Side-chain swaps in a nanobody against Maribacter chorismate mutase

The target is chorismate mutase from Maribacter: MQTEAVYSSDLTFNLEIWKRELKFHLSELDMFQKKLEEIAGREDNGQSSLDLENFQNRILIERDAIGKLLHRCRAKLGNLHSADHYKNIDGQVQYEKRPLYDDLKHYIKLHYDFKEDIMEFFLKWL

The starting nanobody, numbered sequentially along its chain, is: QVQLVETGGGLVQPGGSLRLSCTASGFTFSDYVVTWYRQAPGKQRELVAVINVYLDVTNYTDSVRGRFTISRDNTKNMVYLQMNSLKPEDTAVYYCNVNNSNSWGQGTQVTVSS

Co-folded model of the target and the binder:
């Protein structure tokens, strides 16, 4: 377990940026889901049926992962709001960086891999 | 070339249990989302369970929730499906798959019968 002293304002900035990114990705998944549903309703989608199921499955699991990551970001922000930081008057707090950062980095890589795959799939319908 | 191998199927009585295993060559599961599917005779493949292997985030189709558990062992590069309280409607060929592959293994047959 690694901890490091960081400025509270820097940690808040980074957590707010990640929260913003996660919310944006949820909105992207909403757009993708709507398009998948449109394609699924077409009479000529038979060869794409398994692909549609795979992408819908990926959206399902990604929404759950984003929800859990958002909760962790919000929990850390809540802890920073606590009055329990008075001994760090210079604005520094101890932060266990690696678990949340590593999980966010891994999620983001998977999200962009997913986007590449689904956008290639959408090209087939032009 | 991704090759996926499903093992652990068999014949079991209703209420019984089986543990399926998914192994792969040529890649590390922890970089992917792994899904168990099943296909009964004359039916389309359907999703059973899904895991984000790295984050250990799981979900299940409603008909198996509470009875089946998907899990991983990253040290062995394996994904499992523990199936408890098996019912005749769980009879199917079970497949594992990763989200970047159109390759399917042979599957493993699960038969639940008196």
């Amino acid at each position: 377990m690694q901890t490091e002293a960081v400025y509270s304002s820097d940690l808040t900035f980074n957590l707010e940026i990640w929260k913003r990114e996660l919310k944006f990705h949820l909105s992207e998944l909403d757009m993708f889901q709507k398009k998948l549903e449109e394609i699924a309703g077409r009479e000529d989608n038979g060869q794409s049926s398994l692909d549609l199921e795979n992408f819908q499955n990926r959206i399902l699991i990604e929404r759950d992962a984003i929800g859990k990551l958002l909760h962790r970001c919000r929990a850390k922000l809540g802890n920073l709001h606590s009055a329990d930081h008075y001994k760090n008057i210079d604005g520094q707090v101890q932060y266990e960086k690696r678990p949340l950062y590593d999980d966010l980095k891994h999620y983001i890589k998977l999200h962009y891999d997913f986007k590449e795959d689904i956008m290639e799939f959408f090209l087939k319908w032009l | 070339q991704v090759q996926l191998v499903e093992t652990g199927g068999g014949l079991v009585q209703p209420g019984g249990s089986l543990r399926l295993s998914c192994t792969a060559s040529g890649f590390t599961f922890s970089d992917y989302v792994v899904t168990w599917y099943r296909q009964a005779p004359g039916k389309q493949r359907e999703l059973v369970a899904v895991i984000n292997v790295y984050l250990d985030v799981t979900n299940y189709t409603d008909s198996v929730r509470g009875r089946f558990t998907i899990s991983r062992d990253n040290t062995k590069n394996m994904v499992y499906l523990q199936m408890n309280s098996l019912k005749p409607e769980d009879t199917a060929v079970y497949y594992c798959n990763v989200n970047n592959s159109n390759s399917w293994g042979q599957g493993t047959q699960v038969t639940v019968s008196s």

Every structure and every effect on binding described here is computed, not measured.

The first candidate, Asp31Arg in the binder's CDR1, ranks worse than the starting design, which remains the current lead. The swap reverses a charge, but neither version has a reliable placement on the target, so contacts cannot explain the drop.

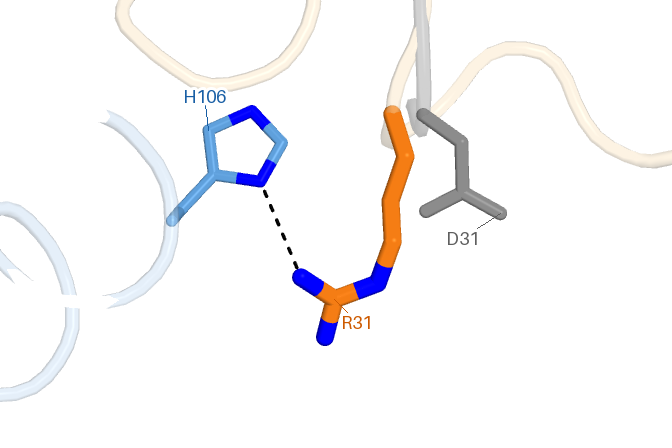
Asp31Arg near target His106, with the old side chain in gray, the new one in orange and target residues in blue. In every panel, a dashed line is a polar contact in that particular model; the discussion ignores those that don't recur across predictions.

With Asn52Met + Asn102Asp, predicted affinity increases greatly, and this becomes the current lead. The binder now adopts a defined pose, with Met52 in CDR2 against target Ile61, Glu62, Ala65 and Leu110. Asp102 in CDR3 makes no lasting contact. A flexible, nonpolar methionine plausibly suits this largely hydrophobic patch better than an amide, though neither swap is tested alone.

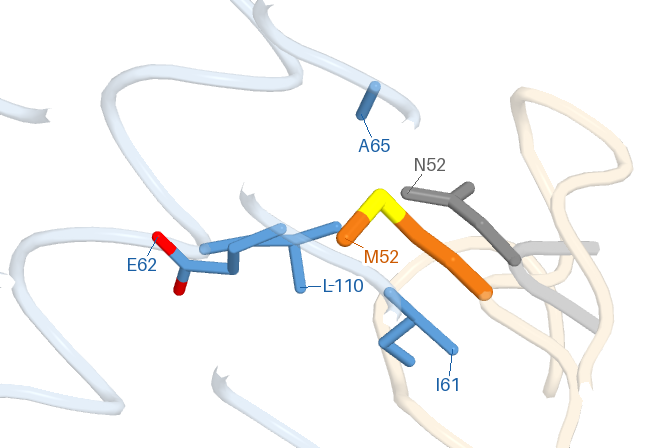
Asn52Met with target Ile61, Glu62, Ala65 and Leu110.

Tyr32Trp in CDR1 is predicted to weaken binding sharply and is dropped. Both rings only graze target Leu110, so the extra bulk brings no new partner, and the contacts leave the loss unexplained.

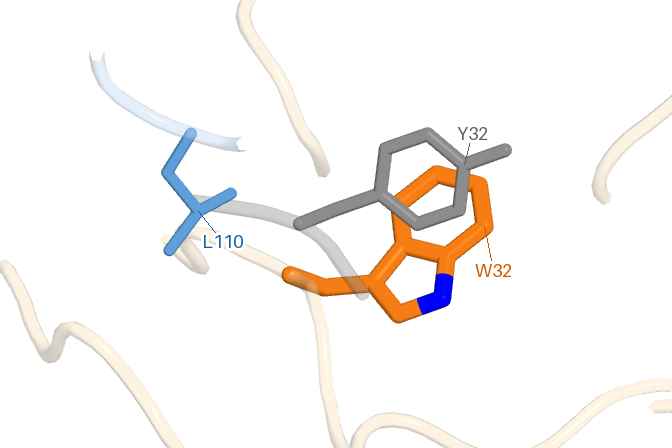
Tyr32Trp beside target Leu110.

Ser30Ile + Asp31Asn + Asn59Gly is expected to be a weaker binder than the current lead. In CDR1, residue 30 keeps its backbone hydrogen bond to target His106, while residue 31 loses its charge and a faint contact with target Lys109. In CDR2, Asn59 brushes target Asn57, Leu60 and Ile61, whereas glycine reaches only Ile61. These small losses may add up.

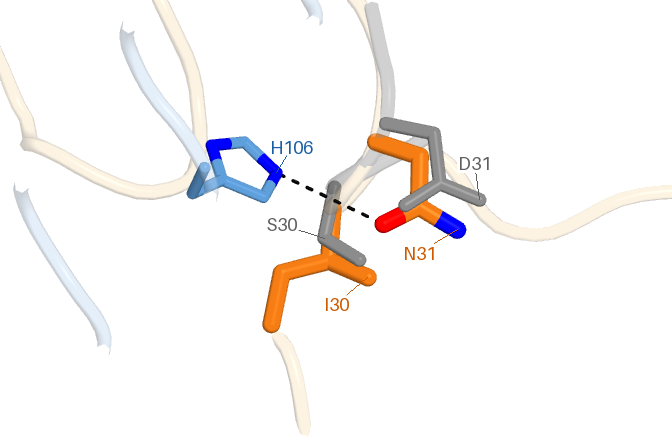
Asp31Asn and Ser30Ile near target His106.

Tyr54Asp + Asn100Thr ranks far worse, and the pose becomes uncertain. In the current lead, Tyr54 of CDR2 rests on target Asp103 and His106, and Asn100 of CDR3 on target Asn54. Replacing a ring with a carboxylate beside Asp103 could both cost packing and add repulsion, although the threonine may contribute too.

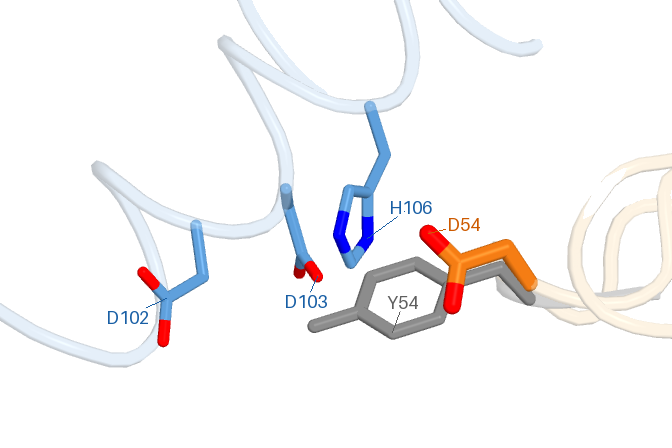
Tyr54Asp with target Asp102, Asp103 and His106.

For Val57Leu + Thr58Leu in CDR2, predicted affinity decreases steeply. Val57 sits against target Ile61, Asp64 and Ala65, and Thr58 skims the first two. With two leucines, no dependable pose emerges, perhaps because longer side chains do not fit against this helix.

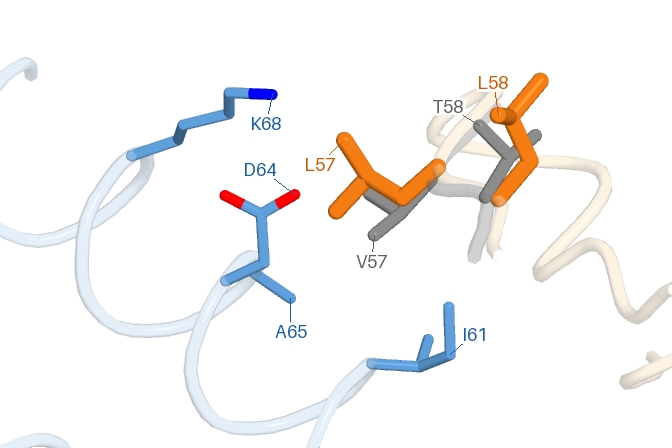
Val57Leu and Thr58Leu with target Ile61, Asp64, Ala65 and Lys68.

Asp31Tyr leaves predicted affinity about unchanged, so the current lead stays. Tyrosine leans on target His106, where aspartate only brushes His106, Lys109 and Leu110. Binder Leu55 and Val57 pick up target Ala65 and Lys68, respectively, but binder Asn100 loses target Asn54. The gains and losses may offset each other.

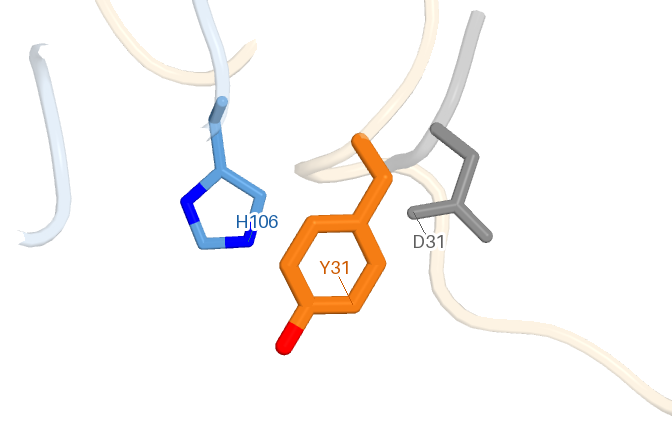
Asp31Tyr beside target His106.

Val57Lys + Asn100Tyr is expected to be a much weaker binder. The candidate cannot be placed reliably, leaving the earlier packing of Val57 around target Ile61, and of Asn100 on target Asn54, in doubt. A long, charged lysine may be a poor substitute for compact valine, but its effect cannot be separated from the tyrosine's.

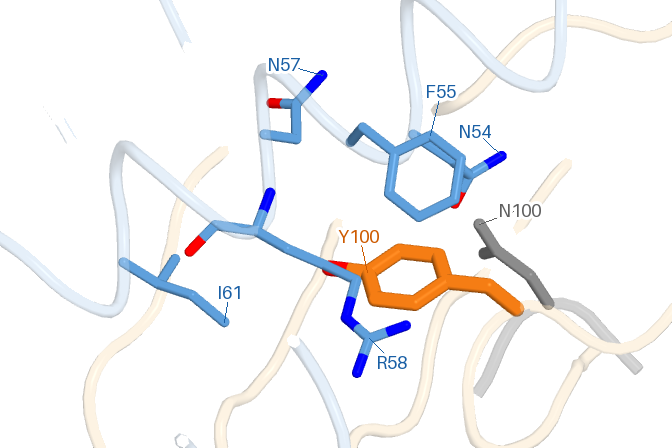
Asn100Tyr, laid onto the earlier design's pose, with target Asn54, Phe55, Asn57, Arg58 and Ile61.

Ser30Thr + Leu55Ile + Val57Leu ranks far worse and has no settled pose. Before the swaps, Ser30 bonds through its backbone to target His106, Leu55 in CDR2 lies against target Asp103, and Val57 covers the patch around target Ile61. Every candidate so far that replaces Val57 loses its pose, which suggests a tight fit there, although each carries other swaps.

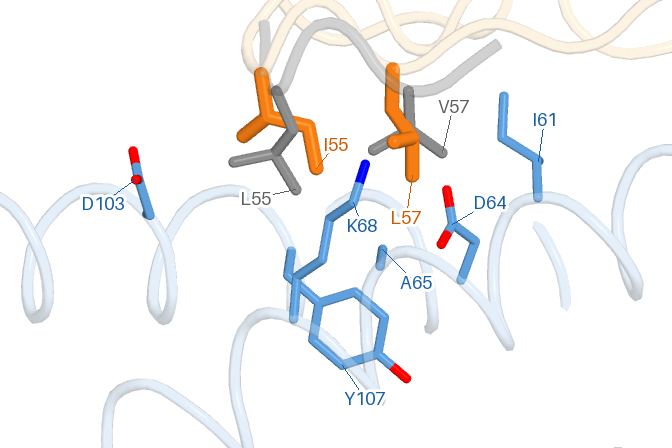
Val57Leu and Leu55Ile with target Ile61, Asp64, Ala65, Lys68, Asp103 and Tyr107.

Tyr32Phe + Asn59Met is predicted to weaken binding greatly, leaving the placement unclear. Both swaps remove polar groups, yet Tyr32 only grazes target Leu110, and Asn59 only skims target Asn57, Leu60 and Ile61. Such light contacts do not account for so large a loss.

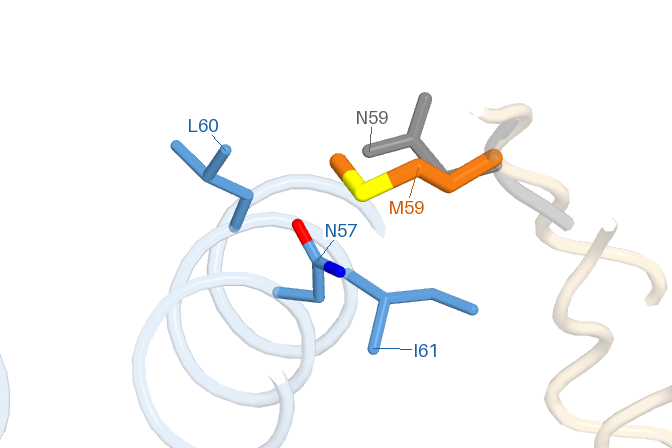
Asn59Met with target Asn57, Leu60 and Ile61.

With Met52Trp alone, predicted affinity decreases sharply, so methionine stays. Tryptophan keeps target Ile61, Ala65 and Leu110, loses Glu62, and reaches His106 and Tyr107. Touching more of the target is no guarantee of a better fit: the rigid indole may be too bulky for a space to which methionine can adapt.

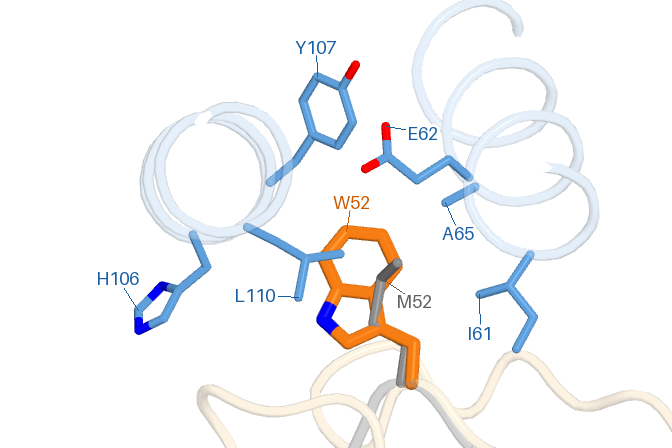
Met52Trp with target Ile61, Glu62, Ala65, His106, Tyr107 and Leu110.

Asp31Gln + Leu55Val ranks far worse, with no trustworthy pose. Glutamine removes the negative charge near target Lys109, and valine shortens the side chain that rests on target Asp103. Lost reach or lost attraction could be responsible, and this pair cannot distinguish them.

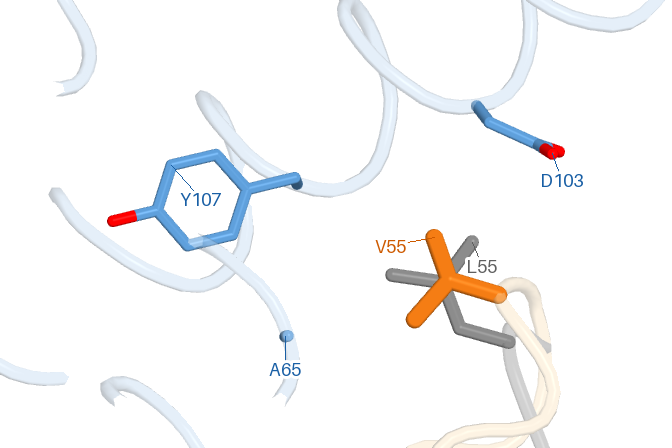
Leu55Val with target Ala65, Asp103 and Tyr107.

Tyr54Trp + Asn99Glu is predicted to weaken binding. Tryptophan keeps target Asp103 and His106 and adds Tyr107 and Leu110, while binder Leu55 and Val57 gain target Ala65 and Lys68. In CDR3, Asn99 lightly touches target Arg58 and Asp117, but glutamate holds no steady contact. The ring's size or the new charge may outweigh the added packing.

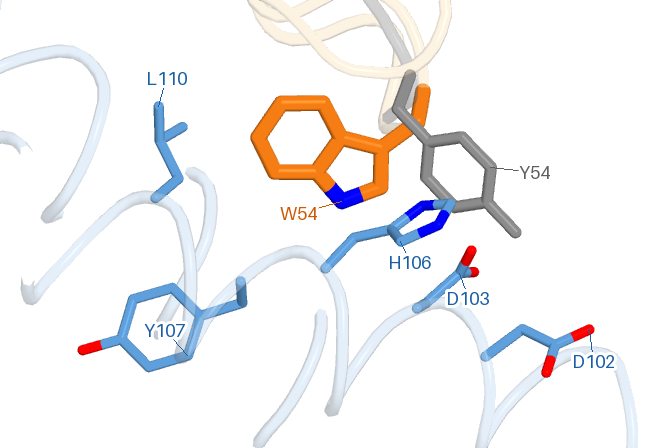
Tyr54Trp with target Asp102, Asp103, His106, Tyr107 and Leu110.

Ser30His + Asn99Tyr + Asn100Tyr ranks about level with the current lead and is not kept. Tyr99 lies against target Asn54 and Arg58, hydrogen bonding to the Asn54 backbone. Tyr100 meets target Asp113, Phe114 and Asp117, with hydrogen bonds to Arg58 and the Phe114 backbone. Binder Leu47 gains target Asn54, and binder Tyr54 gains packing and a hydrogen bond at target Tyr107, while residue 30 loses its bond to target His106. The contacts do not explain why this broader interface brings no predicted benefit.

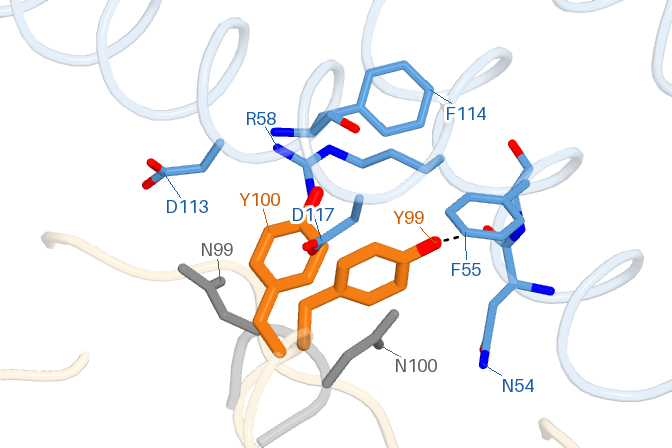
Asn100Tyr and Asn99Tyr, with the old binder laid onto the new pose, near target Asn54, Arg58, Asp113, Phe114 and Asp117.

Tyr54Phe is predicted to strengthen binding greatly and becomes the current lead. The ring keeps target Asp103 and His106 and now also meets Tyr107 and Leu110. Only a hydroxyl is removed, which probably lets the ring settle among these residues without burying a polar group. Binder Met52 also gains target Tyr107. Binder Leu55 and Val57 gain target Ala65 and Lys68, but those contacts also appear in candidates that do not improve, so they are unlikely to suffice.

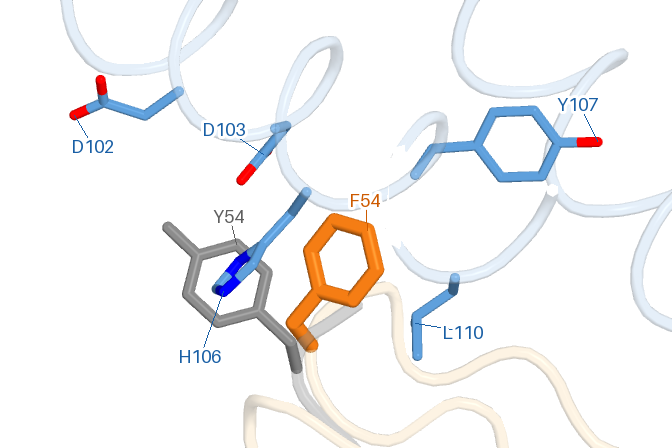
Tyr54Phe with target Asp102, Asp103, His106, Tyr107 and Leu110.

With Ser30Ile + Asp31Gly + Leu55Ile, predicted affinity increases over the Phe54 design, and all three swaps are kept. Residue 30 grazes target His106 before and after. Gly31 gives up the hydrogen bond and packing that Asp31 makes with His106 in that design. Ile55 keeps target Ala65 and Leu69 and trades Asp103 for Lys68. Binder Val33 gains target Leu110, and binder Met52 regains target Glu62 while losing Ala65 and Tyr107. The loops may be settling differently, but no single swap can take the credit, and both isoleucines also occur in candidates that rank worse.

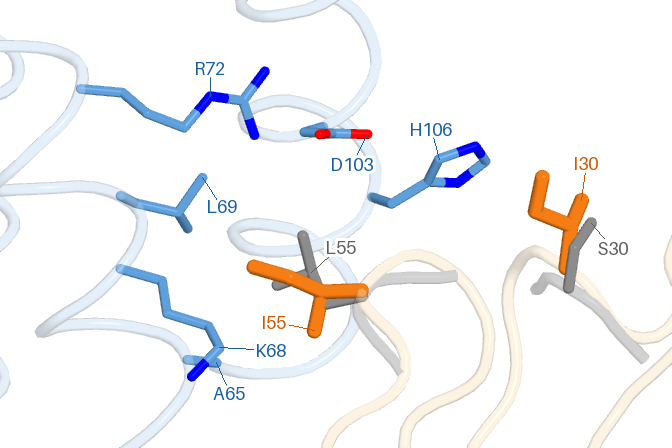
Leu55Ile and Ser30Ile with target Ala65, Lys68, Leu69, Arg72, Asp103 and His106.

The best design overall carries Ser30Ile + Asp31Gly + Asn52Met + Tyr54Phe + Leu55Ile + Asn102Asp. It ranks far better than the start and has a confidently modelled interface. Its sequence is: QVQLVETGGGLVQPGGSLRLSCTASGFTFIGYVVTWYRQAPGKQRELVAVIMVFIDVTNYTDSVRGRFTISRDNTKNMVYLQMNSLKPEDTAVYYCNVNNSDSWGQGTQVTVSS

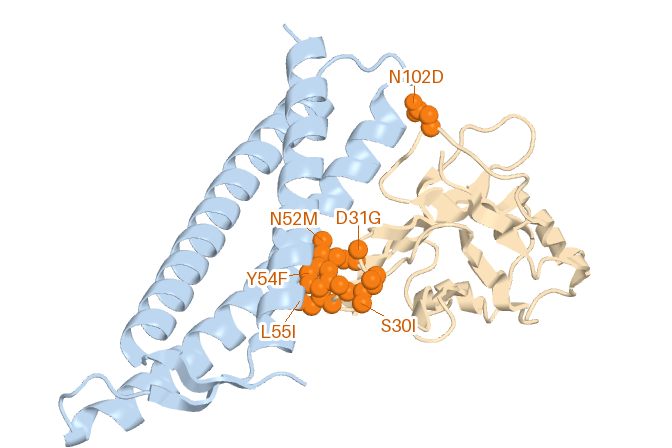
The final complex, with the target in pale blue, the binder in pale orange and side chains that differ from the start as orange spheres.

Against this target, the predictions favor a CDR2 that lays moderately sized nonpolar side chains on the helical surface. They prefer flexible methionine at binder position 52 against target Ile61, Glu62 and Leu110, and phenylalanine at 54 against target Asp103, His106, Tyr107 and Leu110. Branched aliphatic residues complete the patch: binder Ile55 and Val57 follow the target helix from Ile61 to Leu69, Val50 meets target Ile61, and Val33 of CDR1 touches target Arg58, Ile61 and Leu110.

Along the more polar stretch, the favored design keeps its original residues. Framework Tyr37 hydrogen bonds to target Asn54, binder Asn59 does so to target Asn57, and binder Leu47 and Asn100 add packing around target Asn54.

The predictions disfavor tryptophan at binder positions 32 and 52, and the tyrosine hydroxyl at 54. Less certainly, since the evidence comes from combined swaps, they argue against aspartate at 54, shortening residue 55, and replacing Val57 or Asn59. They appear to reward a close fit more than extra bulk or extra contacts.